Engineer: The target is a DUF4440 domain-containing protein from Bacteroidota, and the binder is a 70-residue minibinder. What surface does the binder cover? The sequences come first.
Target: MNKILLTLCISFTLTTTHSSAQDATKNELYKTIAHMDSVMFDAFNRQDLETLKLVFASNLEFYNDGGGLSGYEETISNFKKMFEANKTSGLRRELLPGTLEVYPVPGFGAIEVGKHKFIHTENGKEEVGLLKFIQTWRYENGKWQATRVISLGH
Starting binder: MIIVDVYIEEDKLSEEKKEELREMFEEIVEEYKEKGLIEDEIDLLFRVYYNGEEYLLFIDHVDDFLESIQ

A model of the two together, with the target as the first chain:
């Protein structure tokens, strides 16, 4: 009886402490990538091309939902054209709350996985496209840049 | 997108074992391409379980992963 009670107290304390330290480490990476996601898509929502030019890595691979691979220069050109054509349409991206997952890629950076939606507000109408996405982030020389952007159907 | 689960059940990875694993990852991608299961390397994602941790890797992350773990 006494040995069982002591073991339960020790196990509870050790388990809680160990779990909290592990969660804190994963929380820090999660917070970092969640911030970078918001930096990129807040820039998209503001049509801020200069910020996108800084967040995208020079070796960016951008995979469109319709199947096409665009590099850095083509992606920037495409966003420039889209922003010029849609000055009043109000296309916006929203991350679906609670869906973001972040995984370390040792020696490289991280991968984020989640769901987001795109909303059109042209003429007061809203249109919603809900998509799974994957993005890779490289950490190099003190900064994070997106190297791969993938939108998935369904 | 195809996810391949990889379980690494070795407590210690020698440089020889790391090279064997690298070859295994590359062979899986090549096999899936040859069988027509994927068209591009980004159509396949590895979910790796090692030392109680879960990782997601594209094939071009495997070298960094193997060099960074024990």
């Amino acid at each position: 009886m006494n040995k069982i009670l002591l073991t339960l107290c020790i196990s509870f304390t050790l388990t809680t402490t160990h779990s909290s330290a592990q969660d804190a480490t994963k929380n820090e990476l999660y917070k970092t990538i969640a911030h970078m996601d918001s930096v990129m898509f807040d820039a998209f929502n503001r049509q801020d091309l200069e910020t996108l030019k800084l967040v995208f890595a020079s070796n960016l691979e951008f995979y469109n939902d319709g199947g096409g691979l665009s590099g850095y220069e083509e992606t920037i050109s495409n966003f420039k054209k889209m922003f010029e054509a849609n000055k009043t349409s109000g296309l916006r991206r929203e991350l679906l709350p609670g869906t973001l997952e972040v995984y370390p890629v040792p020696g490289f950076g991280a991968i984020e996985v989640g769901k987001h939606k795109f909303i059109h507000t042209e003429n007061g109408k809203e249109e919603v496209g809900l998509l799974k996405f994957i993005q890779t982030w490289r950490y190099e020389n003190g900064k994070w840049q997106a190297t791969r952007v993938i939108s998935l159907g369904h | 997108m195809i996810i391949v689960d990889v379980y690494i059940e070795e407590d210690k990875l020698s440089e020889e074992k790391k090279e064997e694993l690298r070859e295994m990852f590359e062979e899986i991608v090549e096999e899936y391409k040859e069988k027509g299961l994927i068209e591009d390397e980004i159509d396949l994602l590895f979910r790796v379980y090692y030392n109680g941790e879960e990782y997601l890797l594209f094939i071009d992350h495997v070298d960094d992963f193997l060099e960074s773990i024990q």

Analyst: It covers a largely greasy face. On the target, Ile111, Ile134 and Ile150 form a hydrophobic patch with Thr136 and Arg148 beside it. Val105 and Phe108 lie nearby, Tyr103, Pro104, Pro106 and Gly107 line one side, and Lys26 offers a positive charge. The binder's Phe58, in a loop, meets the patch, while its second helix supplies His61 and Asp64. Poses and binding effects alike are computed, not measured, and any of them may be mistaken.

Engineer: The starting design is the reference. I'm planning to introduce L45F. What happens to binding?

Analyst: Leu45, on the binder's second strand, only grazes target Ile134. Binding is predicted to decrease. Phe45 makes fuller contact with Ile134, but the whole pose shifts. The extra contact doesn't explain the loss; the larger ring may simply fit poorly. The reference stays.

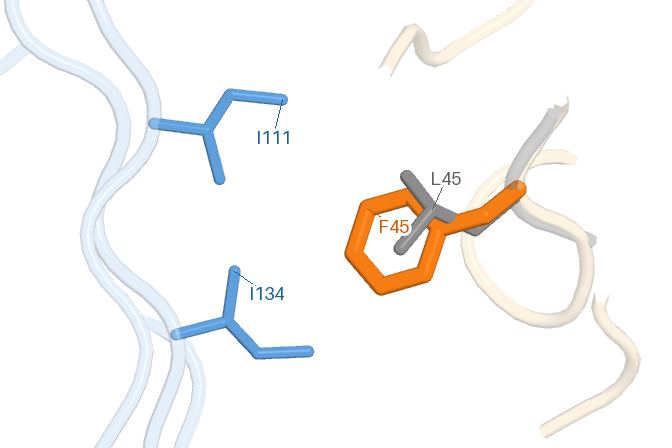
Close-up of L45F, with the old side chain gray, the new one orange, and the target's Ile111 and Ile134 blue. Dashes in these pictures mark polar contacts in a single prediction; only those that persist from model to model count as bonds in the text.

Engineer: Should the F58Y variant be considered a downgrade from the reference?

Analyst: Phe58 touches target Ile111, Ile134, Thr136, Arg148 and Ile150. Yes, a large downgrade, by prediction. The model finds no trustworthy position for Tyr58, so its contacts can't be read. The ring is kept and a hydroxyl added, so the likely problem is a polar group among greasy neighbors. The reference is unchanged.

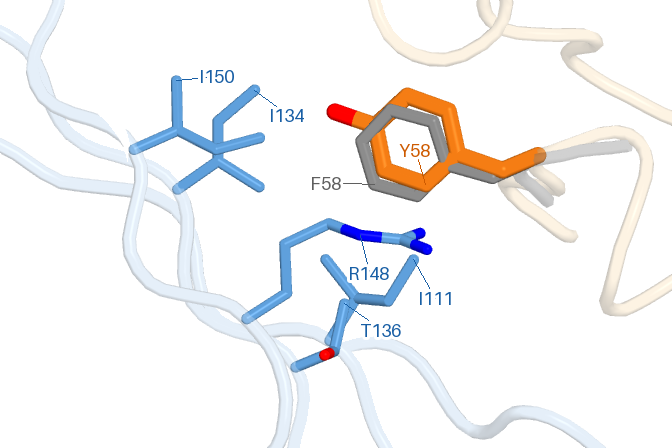
Close-up of F58Y, with the target's Ile111, Ile134, Thr136, Arg148 and Ile150.

Engineer: Rate F58M as a modification to the binder's binding.

Analyst: This replaces the same Phe58, with the same five target contacts. Harmful, most likely, though the predicted loss is smaller than with tyrosine. Met58 keeps only Thr136 and Arg148, the pose shifts, and the binder's Met1 picks up Ile134. Methionine is greasy but has no ring, and probably fills the patch less well. Phe58 stays in the reference.

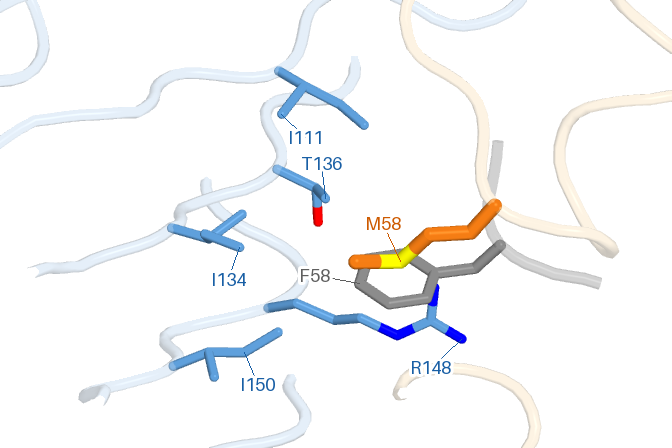
Close-up of F58M, with the target's Ile111, Ile134, Thr136, Arg148 and Ile150.

Engineer: Does the E54P variant gain or lose affinity compared with the reference?

Analyst: Glu54, on the third strand, lies against target Tyr103. The variant is predicted to lose a great deal of affinity, and Pro54 has no reliable placement. Proline is rigid and lacks the backbone hydrogen that strands use for pairing, so it may disturb the strand itself. The edit is dropped.

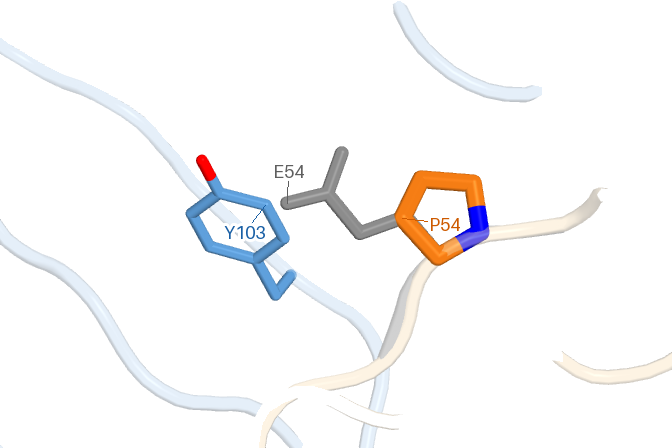
Close-up of E54P, with the target's Tyr103.

Engineer: Is the E26K + L56M version a better binder than the reference?

Analyst: Glu26, on the first helix, has no steady target contact; Leu56, on the third strand, rests on target Tyr103. Yes, it's the better binder, by prediction. Lys26 still touches nothing steadily, and Met56 still meets Tyr103. The pose shifts, and the backbone of the binder's Phe65 gains a hydrogen bond with the backbone of target Pro106. That may help, but the step can't say which edit matters. Both carry forward into the new reference.

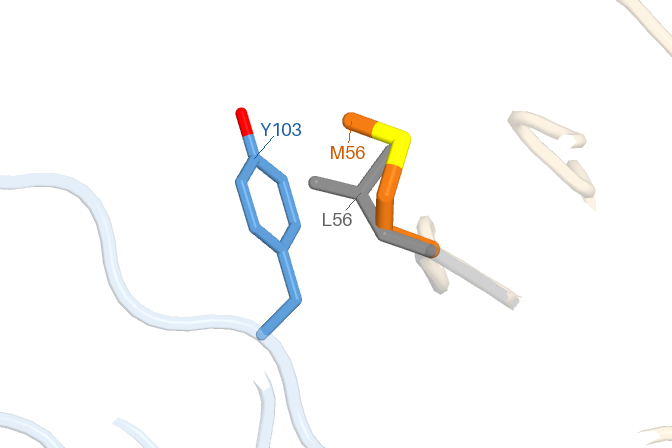
Close-up of L56M, with the target's Tyr103.

Engineer: Next, L37Y + D60Y. What happens to binding?

Analyst: Leu37, in a loop, has no steady target contact. Asp60, on the second helix, forms a salt bridge with target Arg148. Binding is predicted to fall sharply, and neither tyrosine is placed with confidence. Tyrosine can't replace the negative charge facing Arg148, a plausible part of the loss, but the edits aren't separated. The reference holds.

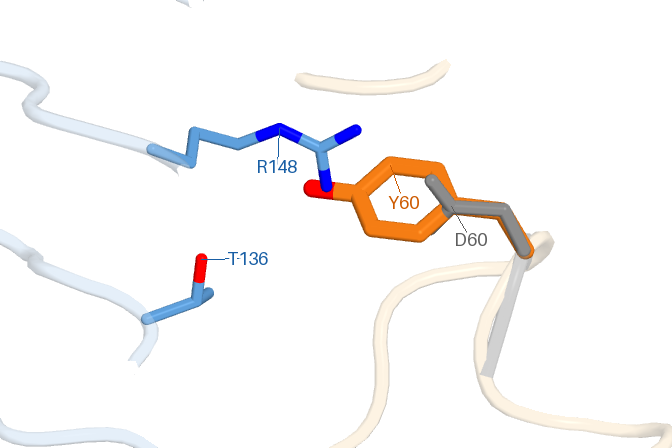
Close-up of D60Y, with the target's Thr136 and Arg148.

Engineer: Would E9K + K17W count as a downgrade from the reference?

Analyst: Glu9, in a loop, just brushes target Phe12, and Lys17, on the first helix, touches nothing steadily. Yes, a severe downgrade, by prediction. Lys9 now rests against target Thr13, Trp17 still has no steady contact, and the pose shifts. The contacts don't explain the size of the loss. Neither edit is kept.

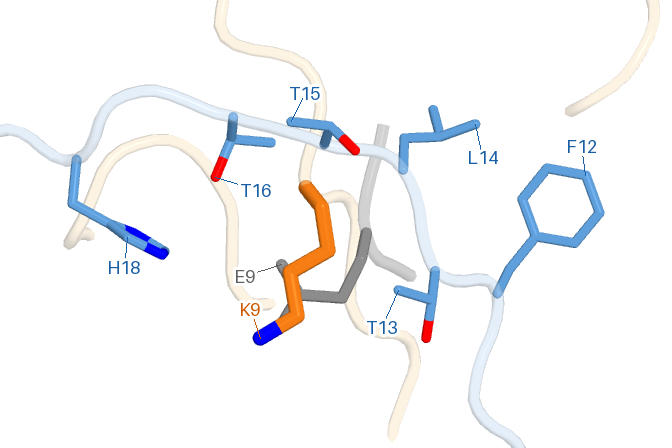
Close-up of E9K, with the target's Phe12, Thr13, Leu14, Thr15, Thr16 and His18.

Engineer: Rate M24I + F58E.

Analyst: Met24, on the first helix, has no steady target contact, while Phe58 still covers Ile111, Ile134, Thr136, Arg148 and Ile150. Very harmful, most likely. Neither new residue has a dependable position. A charged glutamate is a poor match for the isoleucines, even with Arg148 close by, though M24I may contribute. The reference remains.

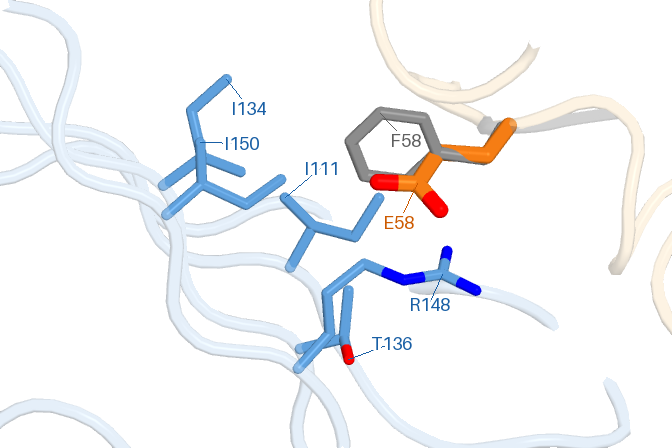
Close-up of F58E, with the target's Ile111, Ile134, Thr136, Arg148 and Ile150.

Engineer: Does I42S + M56F + H61E gain or lose affinity?

Analyst: Ile42, in a loop, touches target Tyr63, Arg148 and Ile150. Met56 touches Tyr103, and His61, on the second helix, touches Val105, Phe108, Ile111 and Thr136. The variant is predicted to lose affinity heavily, with no clear placement for any of the three. Serine and glutamate both put polar groups against greasy surface, a likely handicap, but blame can't be divided. All three are discarded.

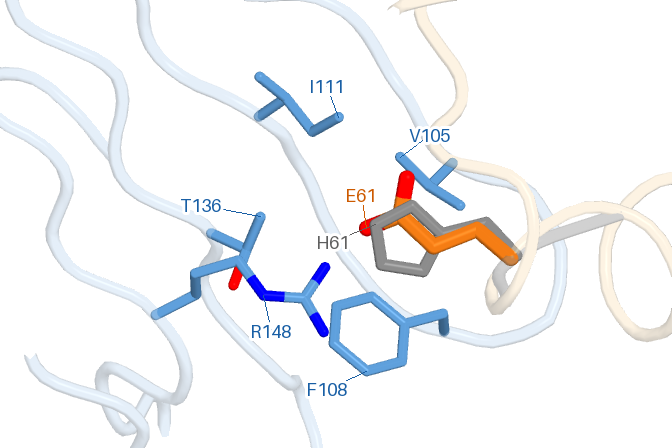
Close-up of H61E, with the target's Val105, Phe108, Ile111, Thr136 and Arg148.

Engineer: Is the I3V version a better binder than the reference?

Analyst: Ile3, on the first strand, has no steady target contact. No, they're predicted to be about on par. Val3 doesn't reach the target either. The pose shifts, and His61 loses Thr136 while Asp64 loses Phe108, yet the prediction hardly moves. Valine is only slightly smaller than isoleucine, which fits a small effect. The reference keeps Ile3.

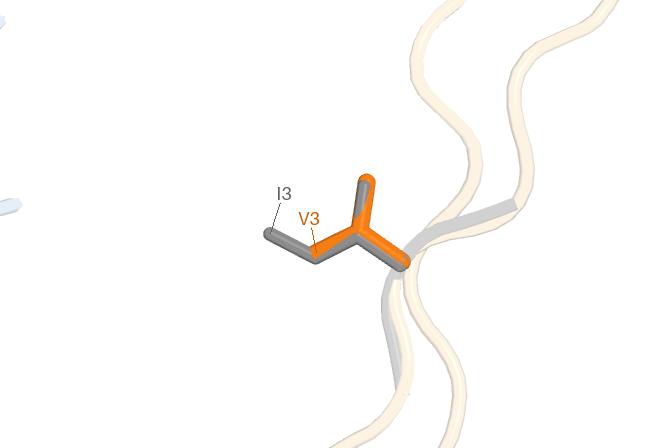
Close-up of I3V, where no target residue is close enough to be drawn.

Engineer: I'm planning to introduce D64F. What happens to binding?

Analyst: Asp64, on the second helix, sits against target Gly107 and Phe108. Binding is predicted to increase. Phe64 touches the same two residues, the pose shifts, and the backbone hydrogen bond between Phe65 and Pro106 disappears. An aromatic ring probably suits Phe108 better than a charged group does. Made alone, this edit earns the gain itself, and it joins the reference.

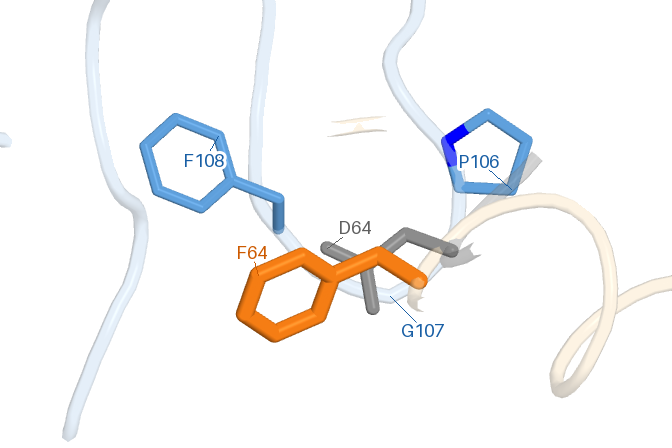
Close-up of D64F, with the target's Pro106, Gly107 and Phe108.

Engineer: Should I42E + E53Q be considered a downgrade?

Analyst: Ile42 touches target Tyr63, Arg148 and Ile150; Glu53, on the third strand, packs against and hydrogen-bonds to target Gln22. Yes, a large downgrade, by prediction. Glu42 keeps Tyr63 and Arg148 but loses Ile150 and lies near target Glu61, while Gln53 only skims Gln22. Repulsion between the two glutamates is a likely factor, though the paired edits hide its share. The reference is untouched.

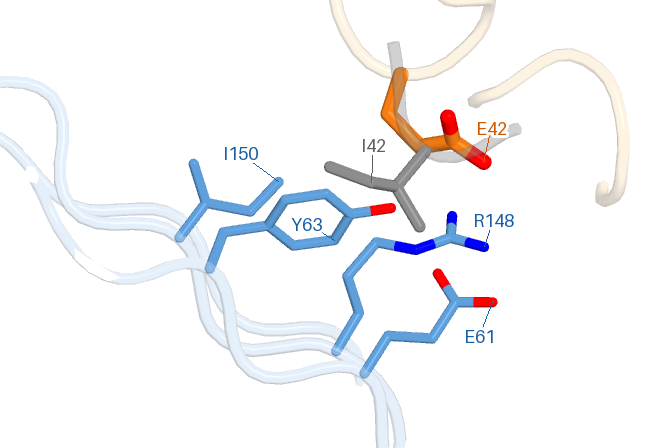
Close-up of I42E, with the target's Glu61, Tyr63, Arg148 and Ile150.

Engineer: Rate D60E + S68I.

Analyst: Asp60 pairs with target Arg148. Ser68, also on the second helix, touches target Pro106, and its side chain hydrogen-bonds to the backbone of Gly107. Very harmful, most likely, with neither replacement confidently placed. Isoleucine can't make serine's hydrogen bond, a possible cause; glutamate keeps the charge but is longer. The step doesn't separate them, and the reference stands.

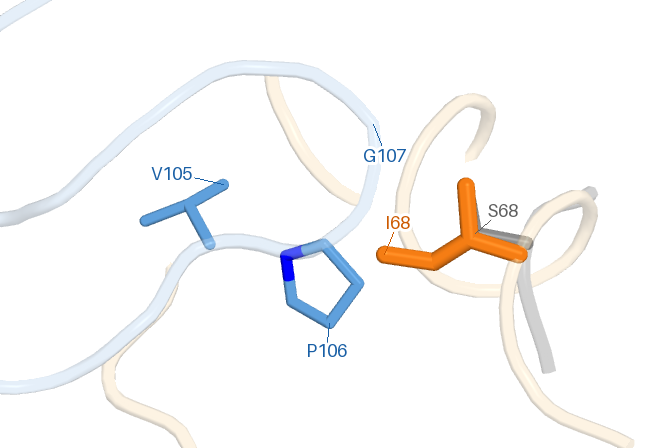
Close-up of S68I, with the target's Val105, Pro106 and Gly107.

Engineer: Does M1S + R47K + Y55F gain or lose affinity?

Analyst: Met1, in a loop, touches target Ile134 and Leu152. Arg47, on the second strand, has no steady contact, and Tyr55, on the third, meets Pro104 and Pro106. The variant is predicted to lose affinity by a wide margin, and none of the new residues can be placed reliably. Serine offers little greasy surface to Ile134 and Leu152, which may matter, but no single edit can be blamed. None is adopted.

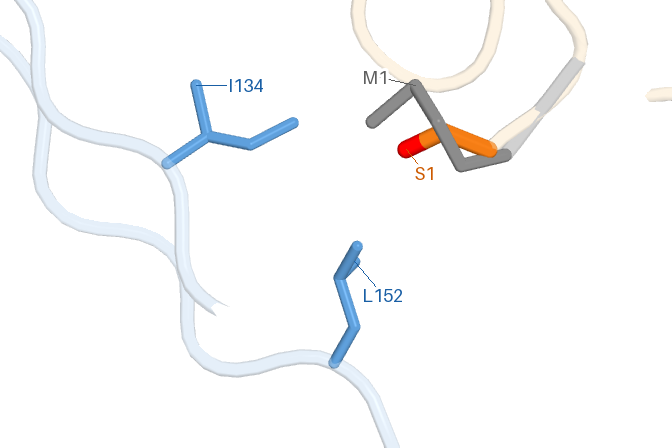
Close-up of M1S, with the target's Ile134 and Leu152.

Engineer: Is the H61E + F64E version a better binder than the reference?

Analyst: His61 touches target Val105, Phe108, Ile111 and Thr136, and Phe64 touches Gly107 and Phe108. No, it's a far poorer binder, by prediction, and neither glutamate has a clear position. Two negative charges facing mostly greasy residues are the likely trouble, without showing which costs more. The reference keeps His61 and Phe64.

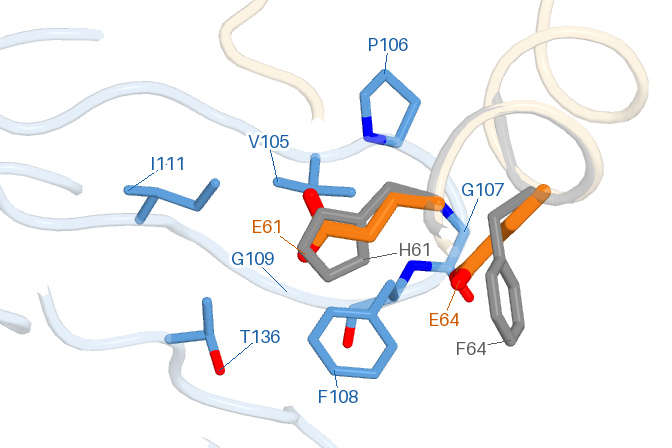
Close-up of H61E and F64E, with the target's Val105, Pro106, Gly107, Phe108, Gly109, Ile111 and Thr136.

Engineer: Now Y7N + M56L + I59F. What happens to binding?

Analyst: Tyr7, on the first strand, and Ile59, on the second helix, have no steady target contact; Met56 touches Tyr103. Binding is predicted to increase. Leu56, the starting residue restored, meets both Tyr103 and Ile111. Asn7 faintly touches target Thr7, Phe59 still makes no steady contact, and the pose shifts. The added greasy contact at Ile111 may help, but the gain belongs to the trio. All three enter the reference.

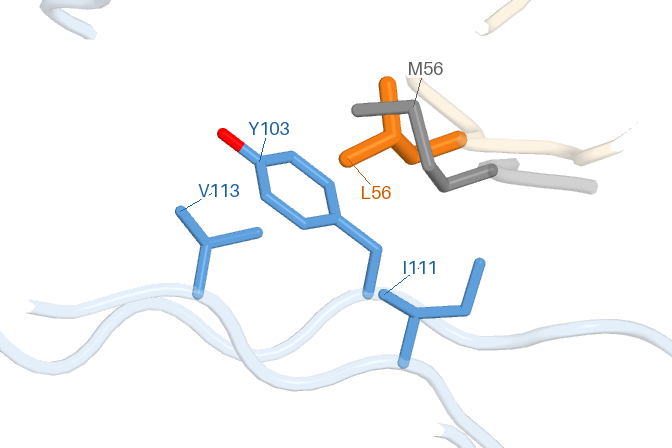
Close-up of M56L, with the target's Tyr103, Ile111 and Val113.

Engineer: Is N7D + E53D a downgrade from the reference?

Analyst: Asn7 barely meets target Thr7. Glu53 packs against and hydrogen-bonds to Gln22, and forms a salt bridge with Lys26. No, essentially a lateral move, by prediction. Asp7 loses the faint contact; Asp53 keeps Gln22 but not the salt bridge. Aspartate is shorter, which may explain the lost bridge, yet losing it costs little here. The reference keeps Asn7 and Glu53.

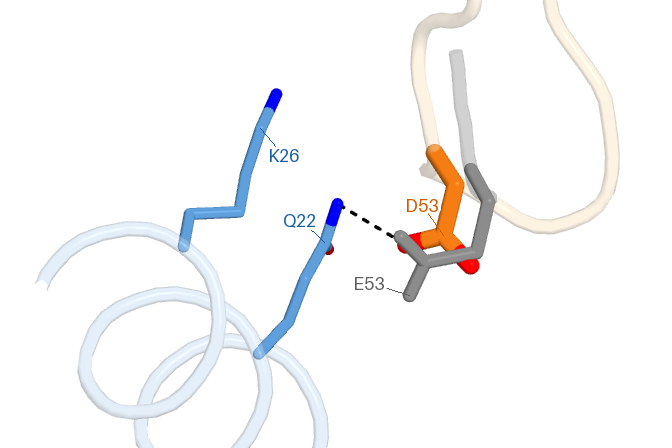
Close-up of E53D, with the target's Gln22 and Lys26.

Engineer: Which design comes out best overall?

Analyst: The Y7N + M56L + I59F variant, built on the earlier gains. It is predicted to bind far better than the starting design, from which it differs by Y7N, E26K, I59F and D64F.
Final binder: MIIVDVNIEEDKLSEEKKEELREMFKEIVEEYKEKGLIEDEIDLLFRVYYNGEEYLLFFDHVDFFLESIQ

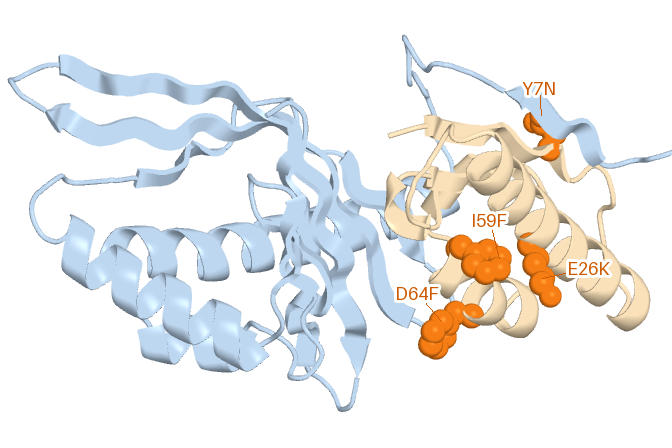
The whole final complex, target pale blue and binder pale orange, with the side chains that differ from the start as orange spheres.

Engineer: What does this target want from a binder?

Analyst: The predictions favor greasy side chains at the center. Position 58 wants phenylalanine: tyrosine and methionine each lose on their own, and glutamate fails alongside another edit. Position 64 also favors phenylalanine, which beats aspartate in a clean comparison. Position 42 appears to want isoleucine, and position 61 histidine; the polar or charged replacements tried there all fail, though always in company. Position 56 accepts leucine or methionine against Tyr103.

Around that center, polar partners matter. Keeping Asp60 opposite Arg148 and Ser68 near Gly107 looks prudent, though their replacements were never tested alone. An acid at 53 suits Gln22 and Lys26, with glutamate and aspartate predicted about equal in the one paired test. Met1 and Tyr55 are best left alone, on similarly mixed evidence.

What to avoid is clearest for proline at 54 and phenylalanine at 45, each tested singly. Negative charge against the greasy patch also looks risky. Finally, contacts aren't the whole story: E9K + K17W is predicted to be very damaging without a visible reason, so edits away from the main contacts need checking too.